# Side-chain replacements in a minibinder against a ubiquinol-cytochrome c chaperone domain

The target was a ubiquinol-cytochrome c chaperone domain-containing protein from Pseudomonadota.

Target sequence: MFSISKFFRSAPDPREARRPLWNAVVAAARAPHWYLAGQVPDTLDGRFDMVSLVLALVLHRIDDDPDQALAGVELTELFVADMDGQMRQIGFGDMVVGKQVGRMVGALGGRLGAYRAPDGSAALEEALVRNLWRGKAPPAEGLAHVMAAVAALRTGLAAIPVADLVVADRLPGEPA

Starting minibinder sequence: MKKMSLEELKKLAVKVYKEGDEELFREFIKRVSEKYGLSEEEIEEMYNEIAKNFPPGSRHPILQFQVYLRAKYKKHED

This is the structural model for those sequences.
Amino acid sequence: MFSISKFFRSAPDPREARRPLWNAVVAAARAPHWYLAGQVPDTLDGRFDMVSLVLALVLHRIDDDPDQALAGVELTELFVADMDGQMRQIGFGDMVVGKQVGRMVGALGGRLGAYRAPDGSAALEEALVRNLWRGKAPPAEGLAHVMAAVAALRTGLAAIPVADLVVADRLPGEPA
Amino acid sequence: MKKMSLEELKKLAVKVYKEGDEELFREFIKRVSEKYGLSEEEIEEMYNEIAKNFPPGSRHPILQFQVYLRAKYKKHED
């Protein structure tokens, strides 16, 4: 005998369905090669900038399927919630955290726009120097490494149906 | 009129994003105003601050704005 109440019970927070993908974004952004070969500063700012880059690339891919736009919103909500939680854990008050949320959303928005520049383009190089090295251009080998890694990640993401990506727990190039 | 839940408001934002309908955008602003107790003018000012970081004509800011509102006004979570 089926209980009708099983179909109407409260669902978990829907954005938690994106938690595996969010963890994969963070893991990809923490990969040592960005900071070693790529020479991204291994600082709090550099780590935030790397997460923002990888998140932007994943959100661009999700945009290819408007029917998955809700998943992109959920993923961005997890980004903001985790950053908000980290600030409160350090002891920042509600008013300071509120201002920082606005800055994070604005900064992500700017990066979403800037990182649409084509692979290999001067525009993408300029966007990366501005947003990943904060205007202090790295040695040429570091920039070349990051340009190649971004292109590889974009290529790998393009090969994944968006419906599969939004439930994924690994990004292209991650070990098994 | 009944306040929308956070999930209903998020779905409305996605619908505005997908369709680009000005009437839906005005409805979204009205519902945000009702839910958070802010004037429509205040809501539009906040939206415009987010939107100026995007290329002109982009519909992406509606999605980012909804995320911003949820995070900024956590006490209104259902």

All structures and outcomes here were computed from models of the binding interface, and none was measured.

## Mutant 1: K10Y and K18Y

After K10Y and K18Y, the predicted affinity was far lower than that of the starting design. Binder Lys10 and Lys18, both in helix 1, had formed salt bridges with target Glu77 and Asp67, respectively. The mutant could not be placed reliably, perhaps because neutral tyrosines cannot supply those charge pairs.

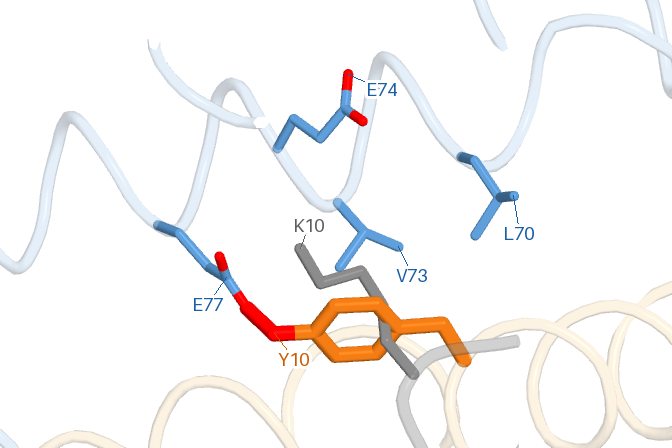
K10Y, with the old side chain gray, the new one orange, and target Leu70, Val73, Glu74 and Glu77 blue. Here and below, any dashes link polar atoms that lie close in one sampled model; a bond that most other predictions lack is treated as absent in the text.

## Mutant 2: Y17R

The Y17R form was predicted to grip the target far less tightly. Binder Tyr17, in helix 1, had rested against target Ala69, and with arginine no dependable binding arrangement emerged. A flexible, charged chain probably covered this small nonpolar spot less well than a ring.

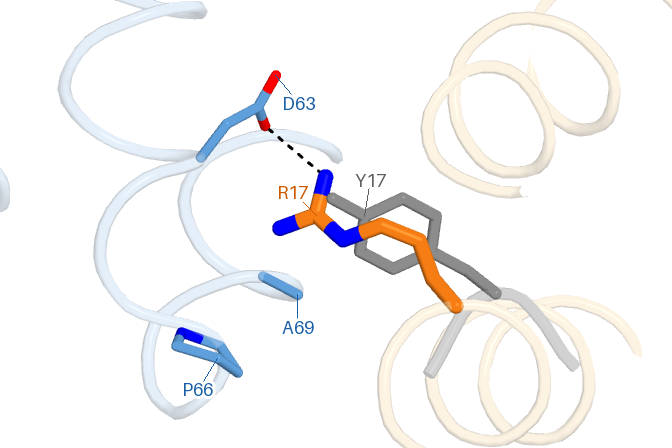
Y17R near target Asp63, Pro66 and Ala69.

## Mutant 3: S5T and H60K

Together, S5T and H60K stabilized the modelled complex, and both were carried forward. Binder loop position 5 had no persistent target contact with either side chain. In helix 4, His60 had hydrogen-bonded to target Asp63, which Lys60 only grazed. A positive charge near that carboxylate may have helped, but the contacts did not explain the gain or separate the replacements.

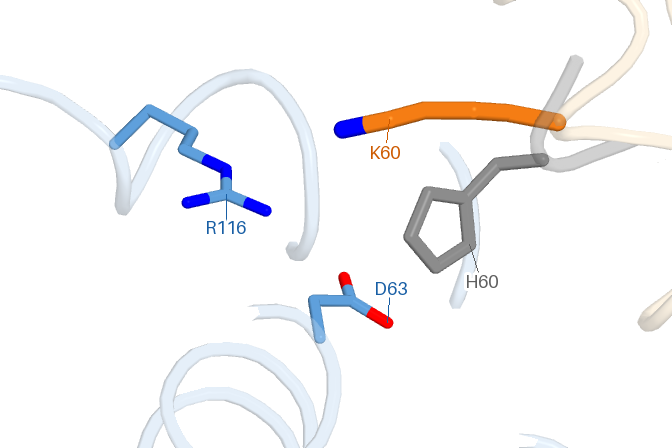
H60K near target Asp63 and Arg116.

## Mutant 4: Q64G

After Q64G, the binder was expected to bind tighter, and this became the best design so far. Binder Gln64, in helix 4, had brushed target Thr76, Val105, Leu108 and Leu112. Glycine kept only a faint touch on Val105, while binder Ile50 gained packing against target Gly102. Removing a polar side chain from this largely nonpolar patch may have let neighboring surfaces settle together.

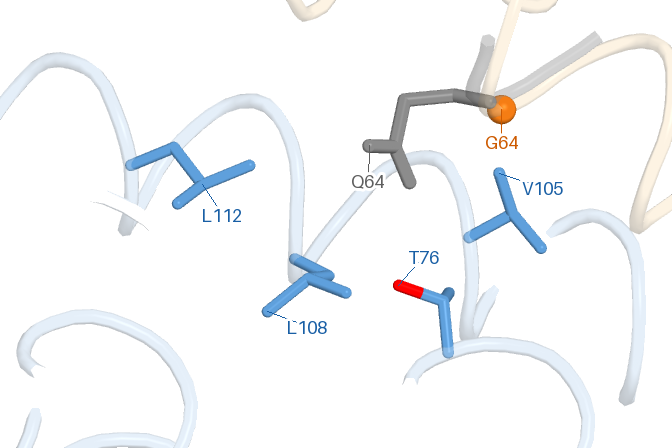
Q64G near target Thr76, Val105, Leu108 and Leu112.

## Mutant 5: F54H

After F54H, the computed affinity was much lower. Binder loop residue Phe54 had lain against target Gly109, whereas histidine met Gly113. Binder Glu7 and Lys10 lost packing on target Pro14 and Glu77, respectively, and gains such as a hydrogen bond from binder Tyr17 to target Asp63 did not compensate. The backbone exposed at a glycine may suit a broad nonpolar ring better than a smaller polar one.

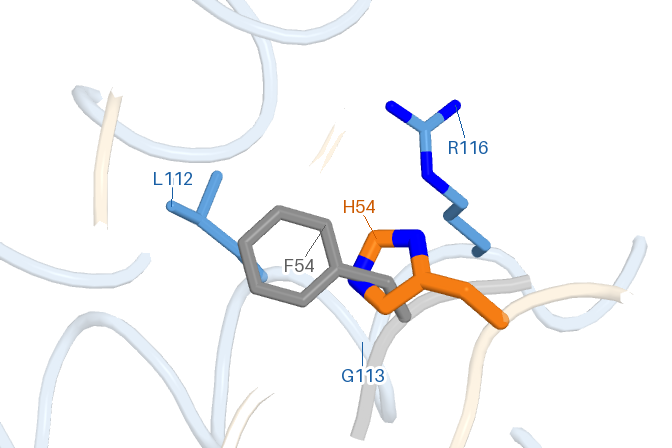
F54H near target Leu112, Gly113 and Arg116, with the old binder laid onto the new pose.

## Mutant 6: L6V and Q66Y

The form carrying L6V and Q66Y gripped the target more tightly in the prediction, and both replacements were kept. Binder position 6 made no lasting target contact before or after. Gln66 in helix 4 had made none either, but Tyr66 packed against target Val73 and Glu77 and hydrogen-bonded to the latter. Binder Lys10 shifted its packing from target Glu77 to Glu74, adding a salt bridge there. Tyrosine's ring and hydroxyl offered a plausible explanation, although Q66Y was not tested alone.

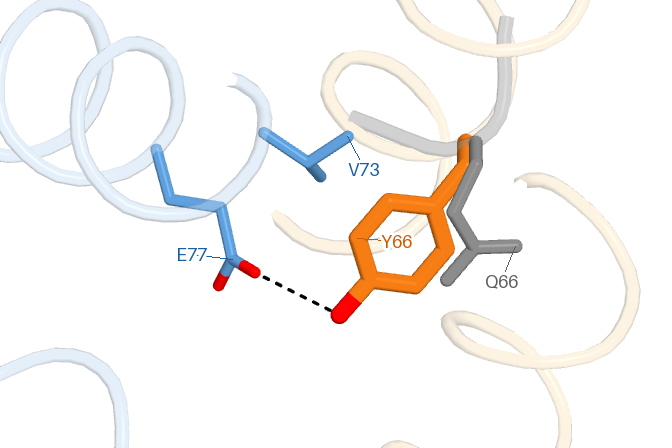
Q66Y near target Val73 and Glu77.

## Mutant 7: Y66H and V67N

Y66H with V67N strongly destabilized the predicted complex, leaving no trustworthy pose. Binder Val67 had nestled against target Thr76, Glu77 and Val80, next to the Tyr66 contacts. Histidine may have lacked tyrosine's reach, and asparagine put a polar amide where a hydrocarbon had fitted. Either could have been responsible.

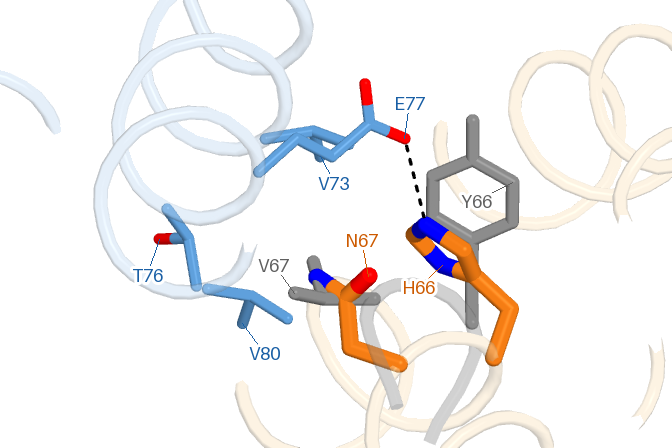
V67N and Y66H near target Val73, Thr76, Glu77 and Val80.

## Mutant 8: V67F

After V67F, the binder was expected to bind much more loosely. No reliable placement emerged, and this single replacement showed that binder position 67 was sensitive on its own. The space beside target Thr76, Glu77 and Val80 seemed closely matched to valine's compact, nonpolar shape.

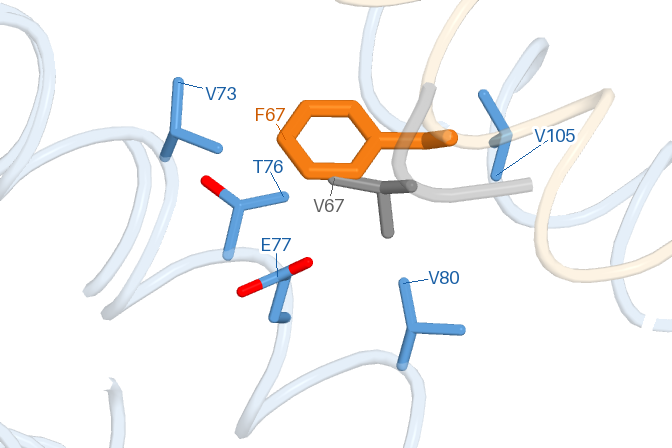
V67F near target Val73, Thr76, Glu77, Val80 and Val105.

## Mutant 9: F54L

After F54L, the predicted affinity fell steeply. Binder Phe54 had covered target Gly109, but leucine found no consistent partner. Binder Lys10 also let go of target Glu74, and binder Ile50 of target Gly102. Taken with the histidine result, this suggested that the position needed both flatness and hydrophobicity.

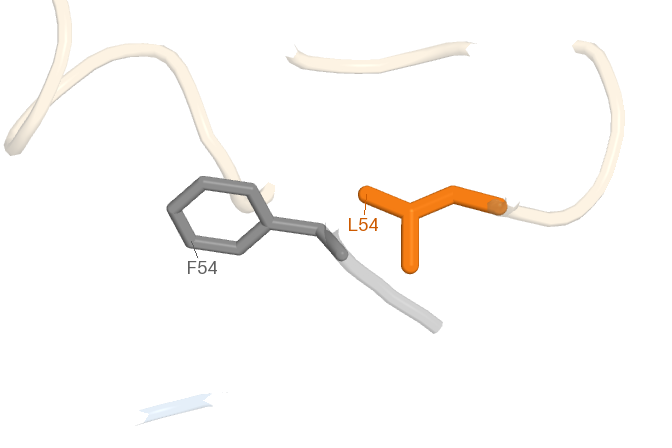
F54L with the old binder laid onto the new pose, and no target residue close enough to draw.

## Mutant 10: K18V and L63M

The form with K18V and L63M had a far weaker modelled grip. Binder Val18 still touched target Pro66 but lacked the salt bridge to Asp67. Binder Met63 retained leucine's contact with target Val73 and added Gly72. The contacts of binder Lys10 with target Glu74 and binder Ile50 with target Gly102 disappeared again. The missing charge pairs were a plausible cause, though methionine could also have disturbed the fit.

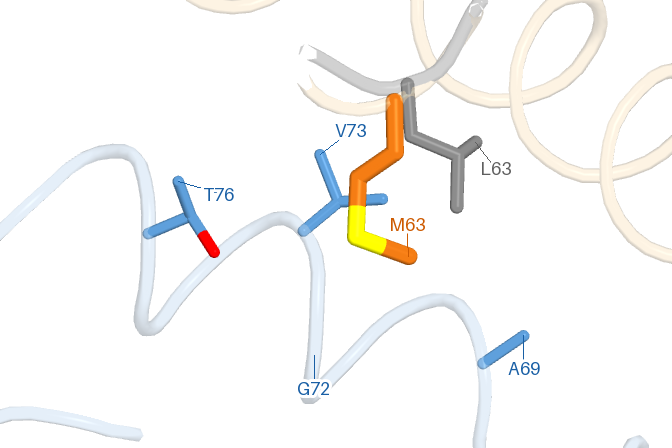
L63M near target Ala69, Gly72, Val73 and Thr76.

## Mutant 11: P55D

P55D left the computed stability of the complex about unchanged and was not kept. Binder loop residue Pro55 had packed against target Gly113, which aspartate only skimmed. That packing apparently contributed little.

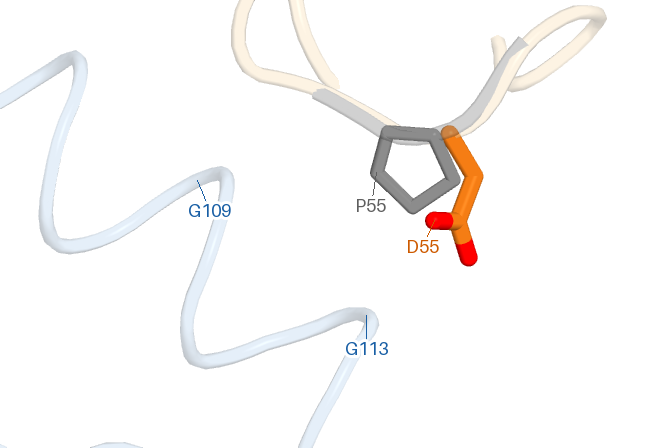
P55D near target Gly109 and Gly113.

## Mutant 12: K10E and V67L

After K10E and V67L, the binder was predicted to bind far more loosely, and in a different pose. Binder Lys10 had paired with target Glu74 and Glu77, whereas Glu10 lay against target Gly106. Binder Leu67 kept valine's contact with target Thr76 but exchanged Glu77 and Val80 for Phe79, Val105 and Leu108. Charge repulsion, leucine's extra bulk or both may have displaced the binder.

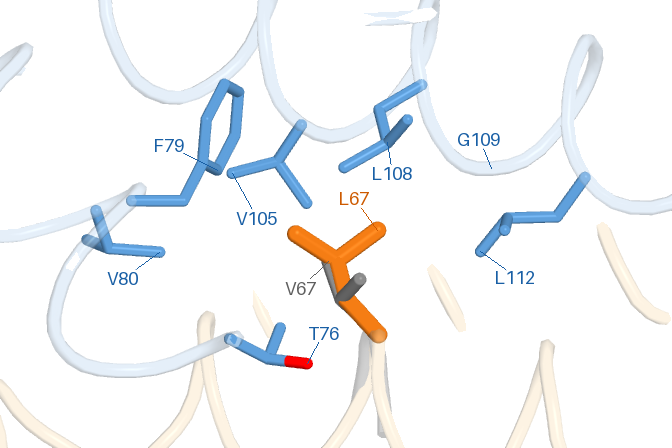
V67L near target Thr76, Phe79, Val105 and Leu108, with the old binder laid onto the new pose.

## Mutant 13: F54S and K60V

After F54S and K60V, the modelled affinity was far lower. Without the ring, binder Ser54 scarcely reached target Gly109 and Gly110. In the best design so far, binder Lys60 formed a salt bridge with target Asp63, but valine merely brushed target Leu112. Both losses could have contributed.

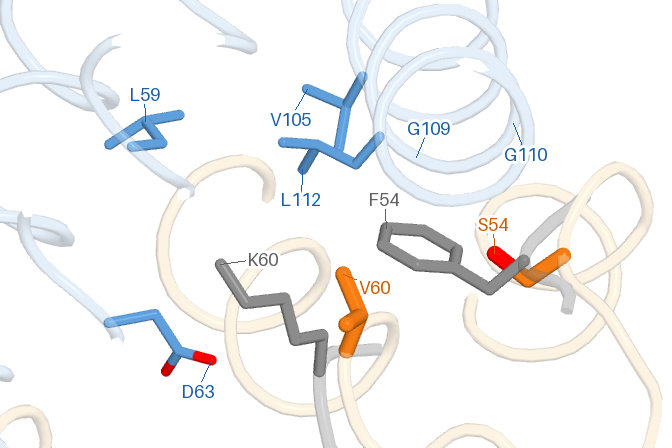
K60V and F54S near target Asp63, Gly109, Gly110 and Leu112.

## Mutant 14: V67Y and K74Y

The form with V67Y and K74Y was predicted to hold the target much less tightly, and its placement was uncertain. Binder Tyr67 probably fitted valine's niche poorly, as phenylalanine seemed to. The other replacement removed the charge that had paired binder loop residue Lys74 with target Asp84.

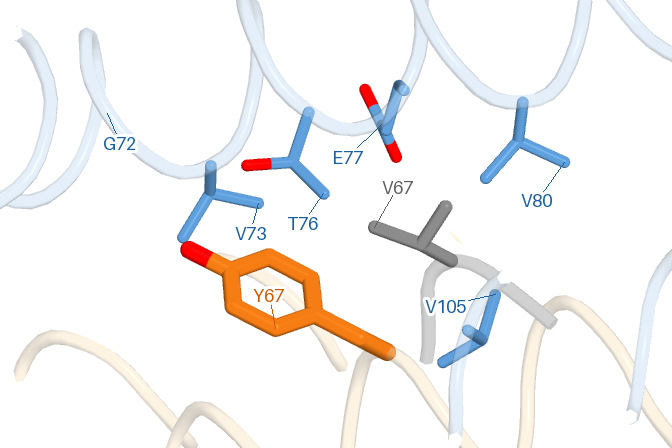
V67Y near target Val73, Thr76, Glu77 and Val80.

## Mutant 15: V67N and A71Q

V67N with A71Q greatly destabilized the modelled complex, and no convincing arrangement was found. Binder Ala71 had sat against target Val101, one helical turn from binder Val67. Larger, polar amides may have suited neither site, but V67N had appeared in another unfavorable pair, so the effect of A71Q remained unknown.

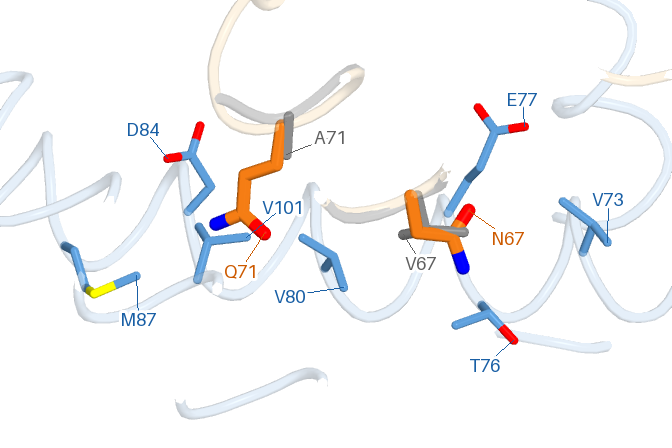
V67N and A71Q near target Thr76, Val80 and Val101, with the mutant laid onto the earlier design's pose.

## Mutant 16: K75E

After K75E, the binder was expected to bind about as before, and the replacement was not retained. Binder loop residue Lys75 had formed a salt bridge with target Asp94, and glutamate put like charges together instead. The contacts did not explain this tolerance, though mobility near the chain's end might have softened the repulsion.

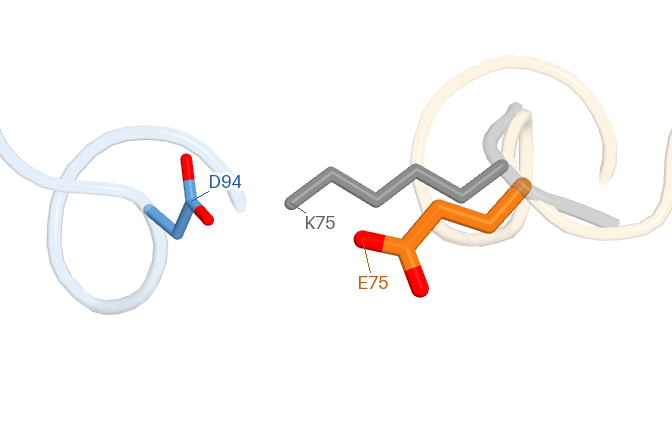
K75E near target Asp94.

## Mutant 17: K11V

After K11V, the predicted affinity was about the same, and the best design so far stayed in place. Binder Lys11, in helix 1, had only grazed target Leu70, and valine made no regular contact, so there was probably little to lose.

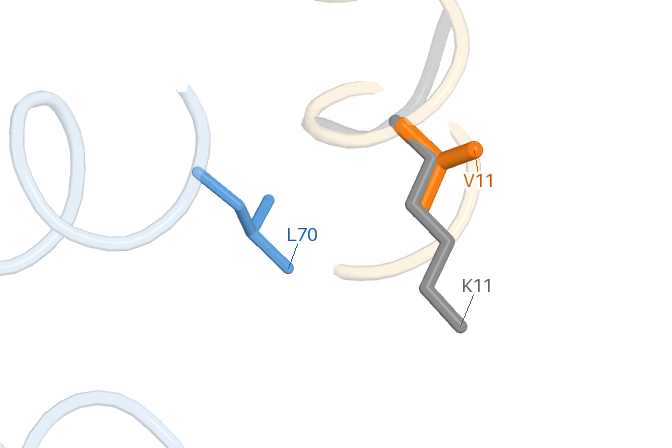
K11V near target Leu70.

## The final design and what the target wants

The best design overall carried S5T, L6V, H60K, Q64G and Q66Y, and was predicted to bind far better than the start, with a confidently modelled interface.

Final sequence: MKKMTVEELKKLAVKVYKEGDEELFREFIKRVSEKYGLSEEEIEEMYNEIAKNFPPGSRKPILGFYVYLRAKYKKHED

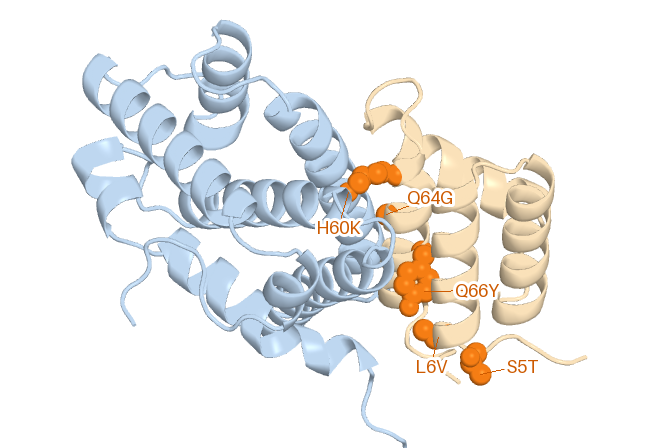
The final complex, with the target pale blue, the binder pale orange and the side chains that differ from the start as orange spheres.

The predictions favored positive binder side chains facing the target's acidic residues: Lys10 toward Glu74 and Glu77, Lys18 toward Asp67, and Lys60 toward Asp63. That evidence came from paired replacements. They also favored aromatic rings, with binder Tyr17 on target Ala69, binder Phe54 on target Gly109 and, less certainly, binder Tyr66 on target Val73 and Glu77. Helix 4 did best with compact residues at two positions: glycine at 64, and valine at 67 against target Thr76, Glu77 and Val80.

The predictions disfavored bulkier or more polar residues at binder position 67, arginine at 17, smaller residues at 54, and every pair that removed one of those three lysines. Binder positions 11, 55 and 75 each tolerated the replacement tried, without a predicted gain.